# Redesigning a minibinder for an archaeal nucleotidyl transferase domain

The starting design was a helical minibinder of 92 residues, lying with its second helix across a polymerase nucleotidyl transferase domain-containing protein from Candidatus Lokiarchaeota archaeon Loki_b31. Every structure and outcome here was computed, and none was measured.

The target: MQDPLIKNLLEDLESRFSGHIVSVFGIGSYFDDNLPPNWIKNDVDLVVIVDSLEYIPKQDWTEVRYEKKQVGDKGIWIGFNSVEGVKNREQFRKESFANYEWNLLDLKLQDNSALLYG

The starting design: MSVDEFLARLKAGQGYSPLDIMKVIMNALDERDAEGLARLVDYLEANPTEVNRKAVESFRGFLEVHPKARDFYRGYLERTLPAAARRLLAGI

Along that helix, binder K23 paired with target D43 and D45, binder M22 and M26 rested on target F97, and binder D30 reached target W61, Y66 and K68. The fourth and fifth helices also gathered around target W61, while the binder's opening stretch met target N38 and I40.

## Round 1: Y16F

Taken on its own, Y16F appeared to disfavor binding. Binder Y16, in a loop, had only grazed target W39 and I40, and phenylalanine made no lasting contact. Neighboring binder G15 lost its backbone hydrogen bonds to the target, so the hydroxyl may have helped position the loop.

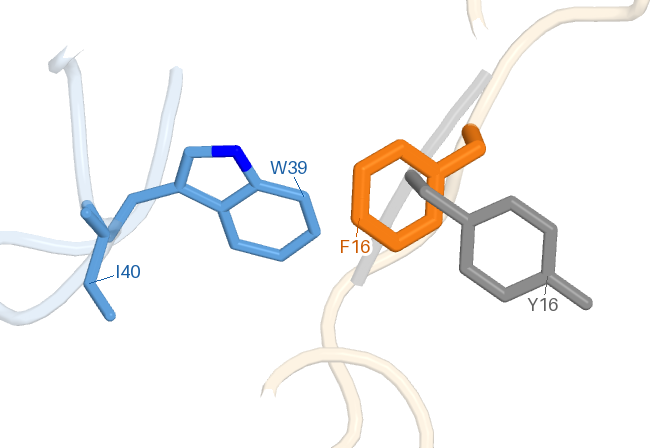
Y16F beside target W39 and I40, with the old side chain gray, the new one orange and target residues blue. Each close-up shows one of several predicted models, with close polar atoms joined by dashes; the text counts only contacts that most of the models share.

## Round 2: D30E

Predicted affinity for the D30E variant went up, making it the running best. In the second helix, glutamate kept the hydrogen bond to target Y66 and the salt bridge to target K68, and packed against target W61 where aspartate had hydrogen-bonded. The extra methylene probably let it lie along the ring while still delivering its charge. Binder G15's backbone bonds vanished here too, which weakens them as an explanation for round 1.

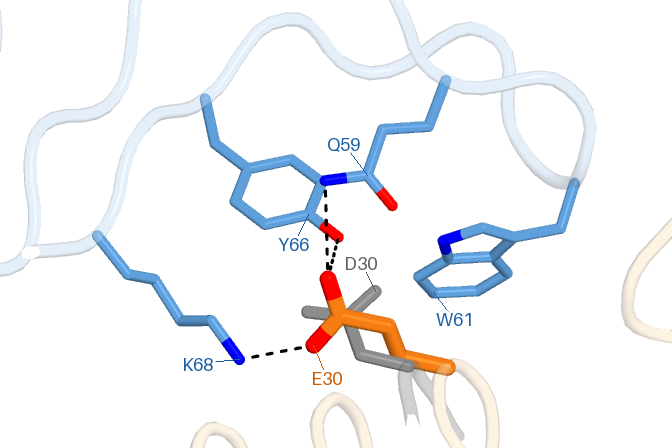
D30E among target Q59, W61, Y66 and K68.

## Round 3: N27T

With N27T, modelled affinity was roughly retained, and the running best stood. Both small polar side chains hydrogen-bonded from the second helix to target K68.

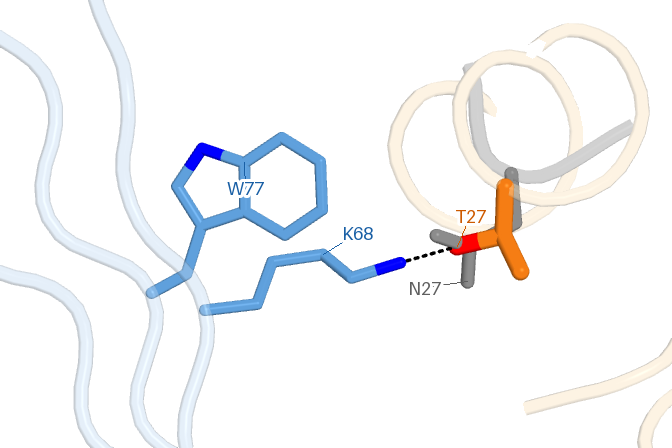
N27T near target K68 and W77.

## Round 4: E30Y, V65D and H66P

Together, E30Y, V65D and H66P appeared to disfavor binding strongly. The variant could not be placed reliably, so only the old contacts offer clues. It gave up the acid facing target K68, binder V65's packing on target R93, and binder H66's hydrogen bonds to the target backbone at R93 and K94.

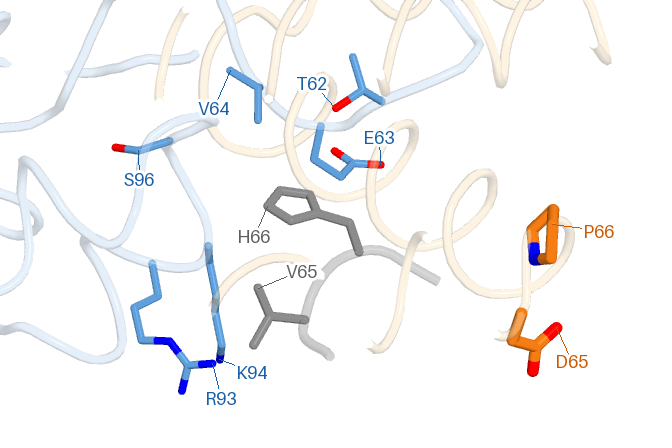
H66P and V65D laid onto the earlier design's pose, near target V64, R93 and K94.

## Round 5: E30L

Predicted affinity for the E30L variant went down. Leucine still packed on target W61 but could not bond to target Y66 or K68, suggesting that a greasy contact alone was insufficient.

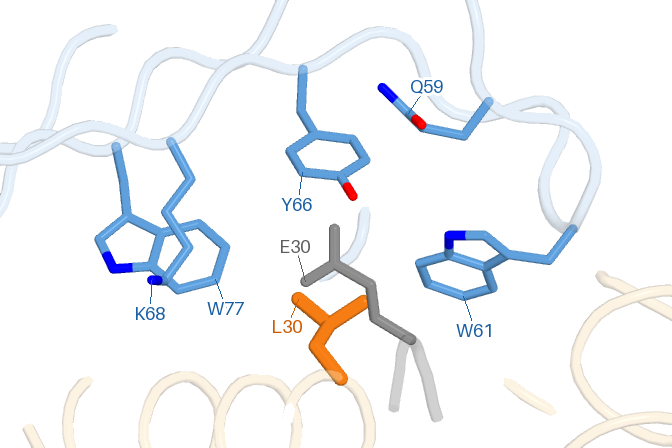
E30L facing target W61, Y66 and K68.

## Round 6: Y16I

With Y16I, computed affinity fell below the running best. Isoleucine brushed target W39 just as tyrosine had, so its direct contacts do not explain the loss.

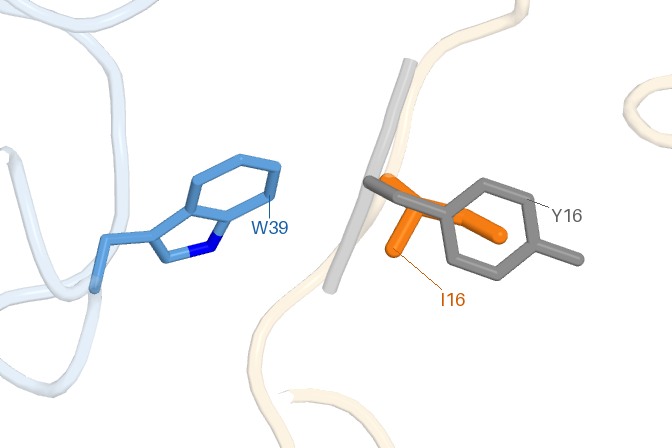
Y16I beside target W39.

## Round 7: M22F, K23Y and E30L

As a set, M22F, K23Y and E30L appeared to disfavor binding heavily. Binder F22 added packing on target F97, and binder Y23 and L30 both touched target W77, but the salt bridges to target D43, D45 and K68 were gone. E30L alone had cost less, so the other replacements probably deepened the loss.

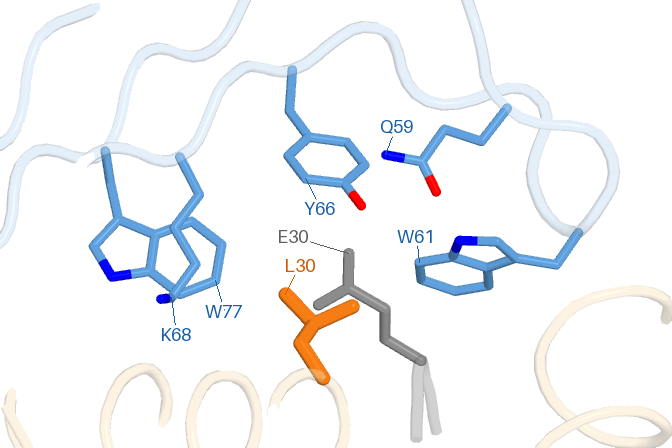
E30L among target W61, Y66, K68 and W77.

## Round 8: Q14R, L19Q and R32E

Predicted affinity for the Q14R, L19Q and R32E variant dropped sharply. Binder R14 gained hydrogen bonds to the target backbone at N38 and W39, but binder Q19 left target I27 and D45 for W102, and binder E32 lost a faint touch on target W61. Losing leucine's packing may have mattered, though it was not tested alone.

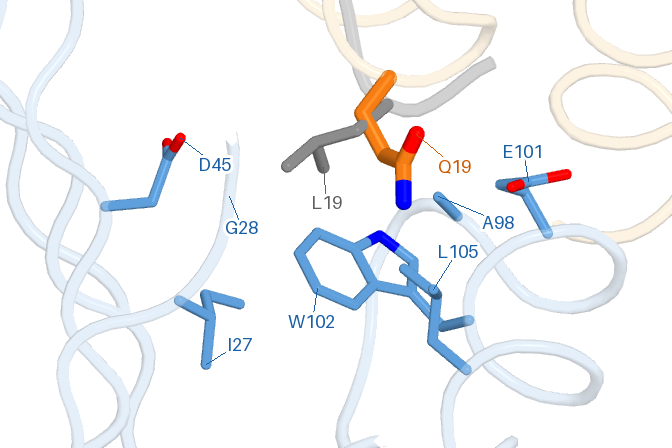
L19Q near target I27, D45 and W102.

## Round 9: D20S, L29M and R32Q

With D20S, L29M and R32Q, modelled affinity stayed near that of the running best, which was kept. Serine removed a binder acid from beside target D43, methionine packed on target W61 as leucine had, and glutamine made no regular contact. Relieving the like-charge pairing brought no net gain in this company.

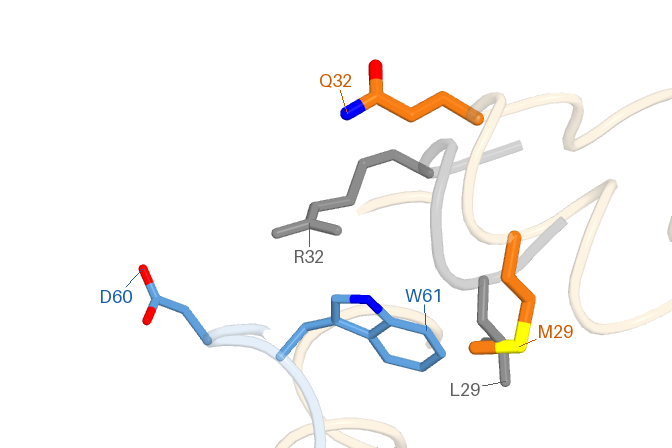
L29M and R32Q near target D60 and W61.

## Round 10: K54R, F62Y and E64R

In combination, K54R, F62Y and E64R appeared to disfavor binding. In the fourth helix, binder R54 gained a salt bridge to target E101 and binder Y62 a hydrogen bond to target T62. Reversing the charge of binder E64, however, removed its salt bridge to target R93, which may have outweighed both.

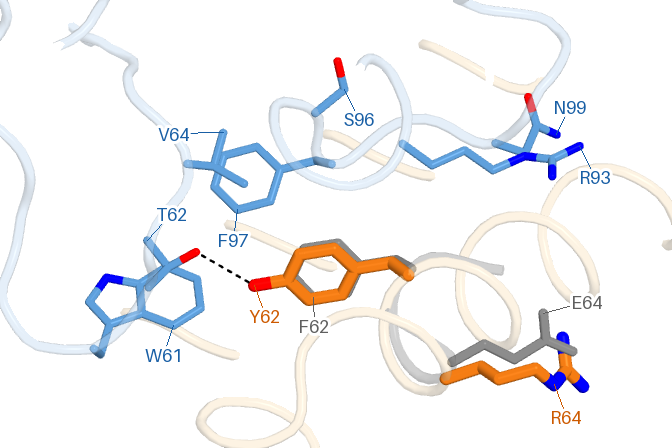
F62Y and E64R near target T62, R93 and F97.

## Round 11: P18A, D20E and K23D

Predicted affinity for the P18A, D20E and K23D variant declined. Binder A18 skimmed target Y100, and binder E20 hydrogen-bonded to target S29. Binder D23 now set a negative charge against target D43 and D45, where lysine had formed salt bridges, making repulsion a likely contributor.

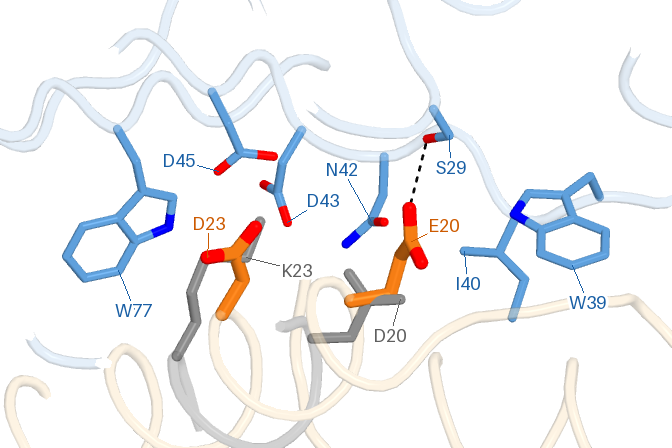
K23D and D20E near target S29, D43, D45 and W77.

## Round 12: L19R, L29W and A69L

With L19R, L29W and A69L, computed affinity fell far below the running best, and no dependable arrangement emerged. Binder L19 had rested on target I27 and D45, while binder L29 and A69 bordered target W61. Larger side chains may have crowded these sites.

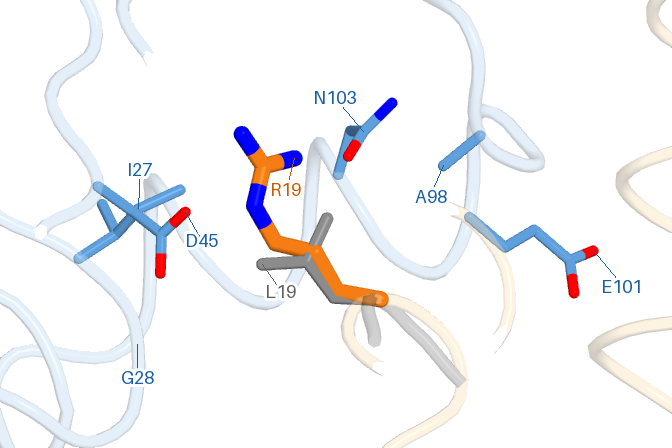
L19R near target I27, G28 and D45.

## Round 13: Y16E, L19E and E30M

Together, Y16E, L19E and E30M appeared to disfavor binding severely. The model again found no trustworthy fit. Plausibly, binder E19 brought an acid too near target D45, while binder M30 removed the partner of target K68.

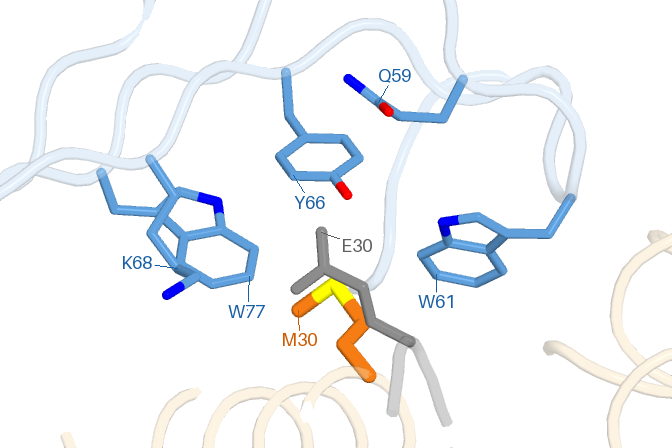
E30M near target W61, Y66 and K68.

## Round 14: E30K

Predicted affinity for the E30K variant went down. Like leucine, lysine kept the packing on target W61 and lost the bonds to target Y66 and K68, again pointing to the value of the carboxylate.

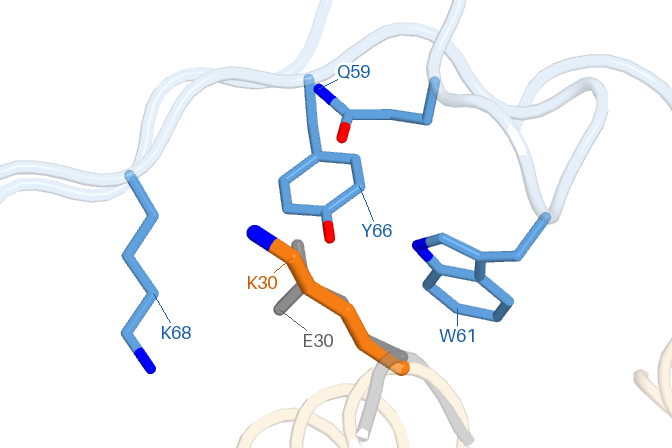
E30K facing target W61, Y66 and K68.

## Round 15: K23T

With K23T, modelled affinity diminished versus the running best. Threonine touched target D43 and W77 but, being short and uncharged, could not form salt bridges to target D43 and D45. This single replacement gave the clearest evidence that the patch preferred a positive charge.

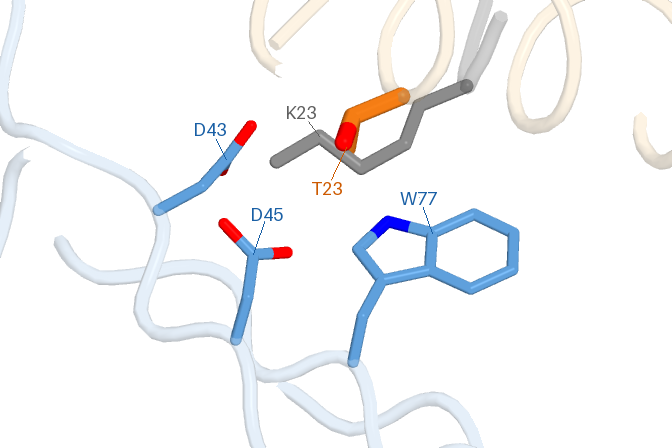
K23T beside target D43, D45 and W77.

## Round 16: F62Q

Taken on its own, F62Q appeared to be binding-neutral and was not carried forward. Glutamine kept the packing on target F97 and added a hydrogen bond to the backbone of target A98, perhaps compensating for the missing ring.

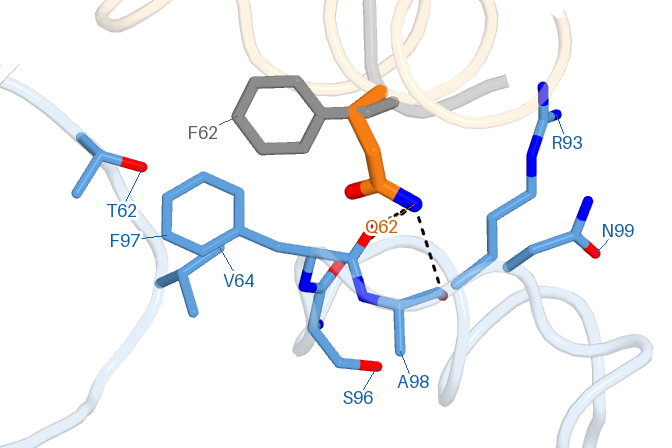
F62Q near target F97 and A98.

## Round 17: V65I

Predicted affinity for the V65I variant stayed about the same, as did the running best. Either branched side chain packed from the fourth helix onto target R93. Neighboring binder E64 lost its salt bridge to that arginine without evident net cost, so that loss alone may not explain round 10.

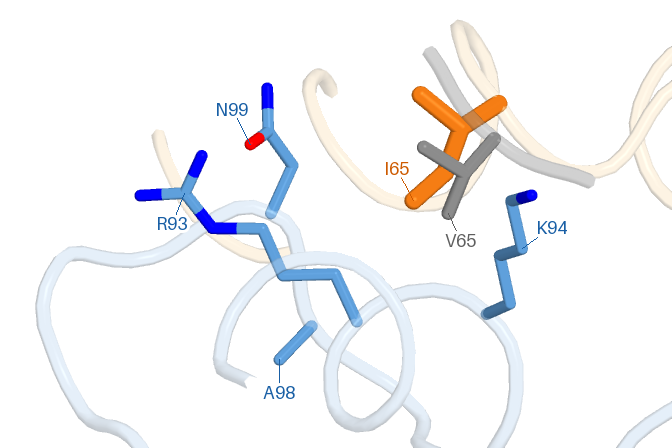
V65I near target R93 and K94.

## Round 18: N27T, K68R and L81D

With N27T, K68R and L81D, computed affinity rose far above the running best, and all were kept. Binder T27 preserved the hydrogen bond to target K68. Binder R68, in the fifth helix, held lysine's contacts with target D60 and W61 and still lay near the like-charged target K58. It also restored a salt bridge to target E63, seen in the starting design but absent from the running best.

Binder D81, in a loop, stayed clear of the target, as leucine had. N27T had been neutral alone, so arginine's broad charged group is an attractive explanation, but neither K68R nor L81D was isolated.

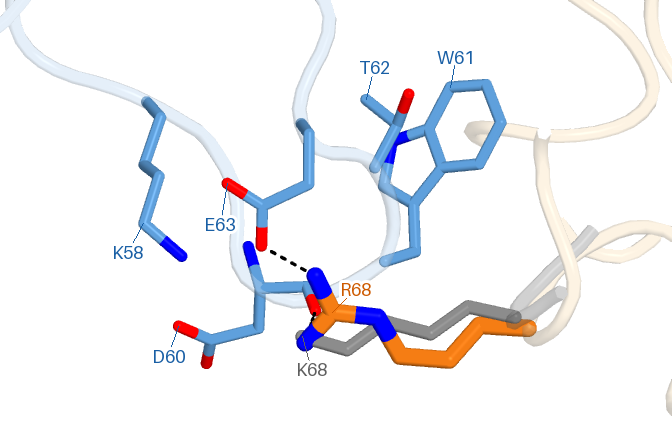
Binder K68R among target K58, D60, W61 and E63.

## The final design

The overall best carried N27T, D30E, K68R and L81D. It was predicted to bind far better than the start, with a confidently modelled interface.

Its sequence: MSVDEFLARLKAGQGYSPLDIMKVIMTALEERDAEGLARLVDYLEANPTEVNRKAVESFRGFLEVHPRARDFYRGYLERTDPAAARRLLAGI

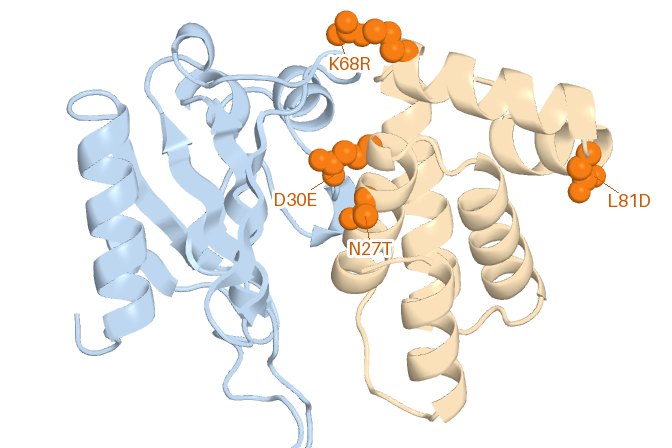
The final complex, with the target pale blue, the binder pale orange and side chains differing from the start as orange spheres.

## What this target wants

The predictions favored hydrophobic packing framed by matched charges. Binder M22, M26, L29, F62 and A69 covered the aromatic surface formed by target W61, W77 and F97. Binder position 23 did best with lysine against target D43 and D45, and position 30 with glutamate, reaching target K68 while lying on target W61. Arginine at binder 68, facing target E63, belonged to the best combination.

There was latitude at binder 27 for asparagine or threonine, at 62 for phenylalanine or glutamine, and at 65 for valine or isoleucine. The predictions argued against removing the charge at binder 23 or 30, and against replacing binder Y16 despite its slight contact. More tentatively, since these replacements came only in groups, they discouraged polar residues at binder 19 and extra bulk at binder 29 and 69 around target W61.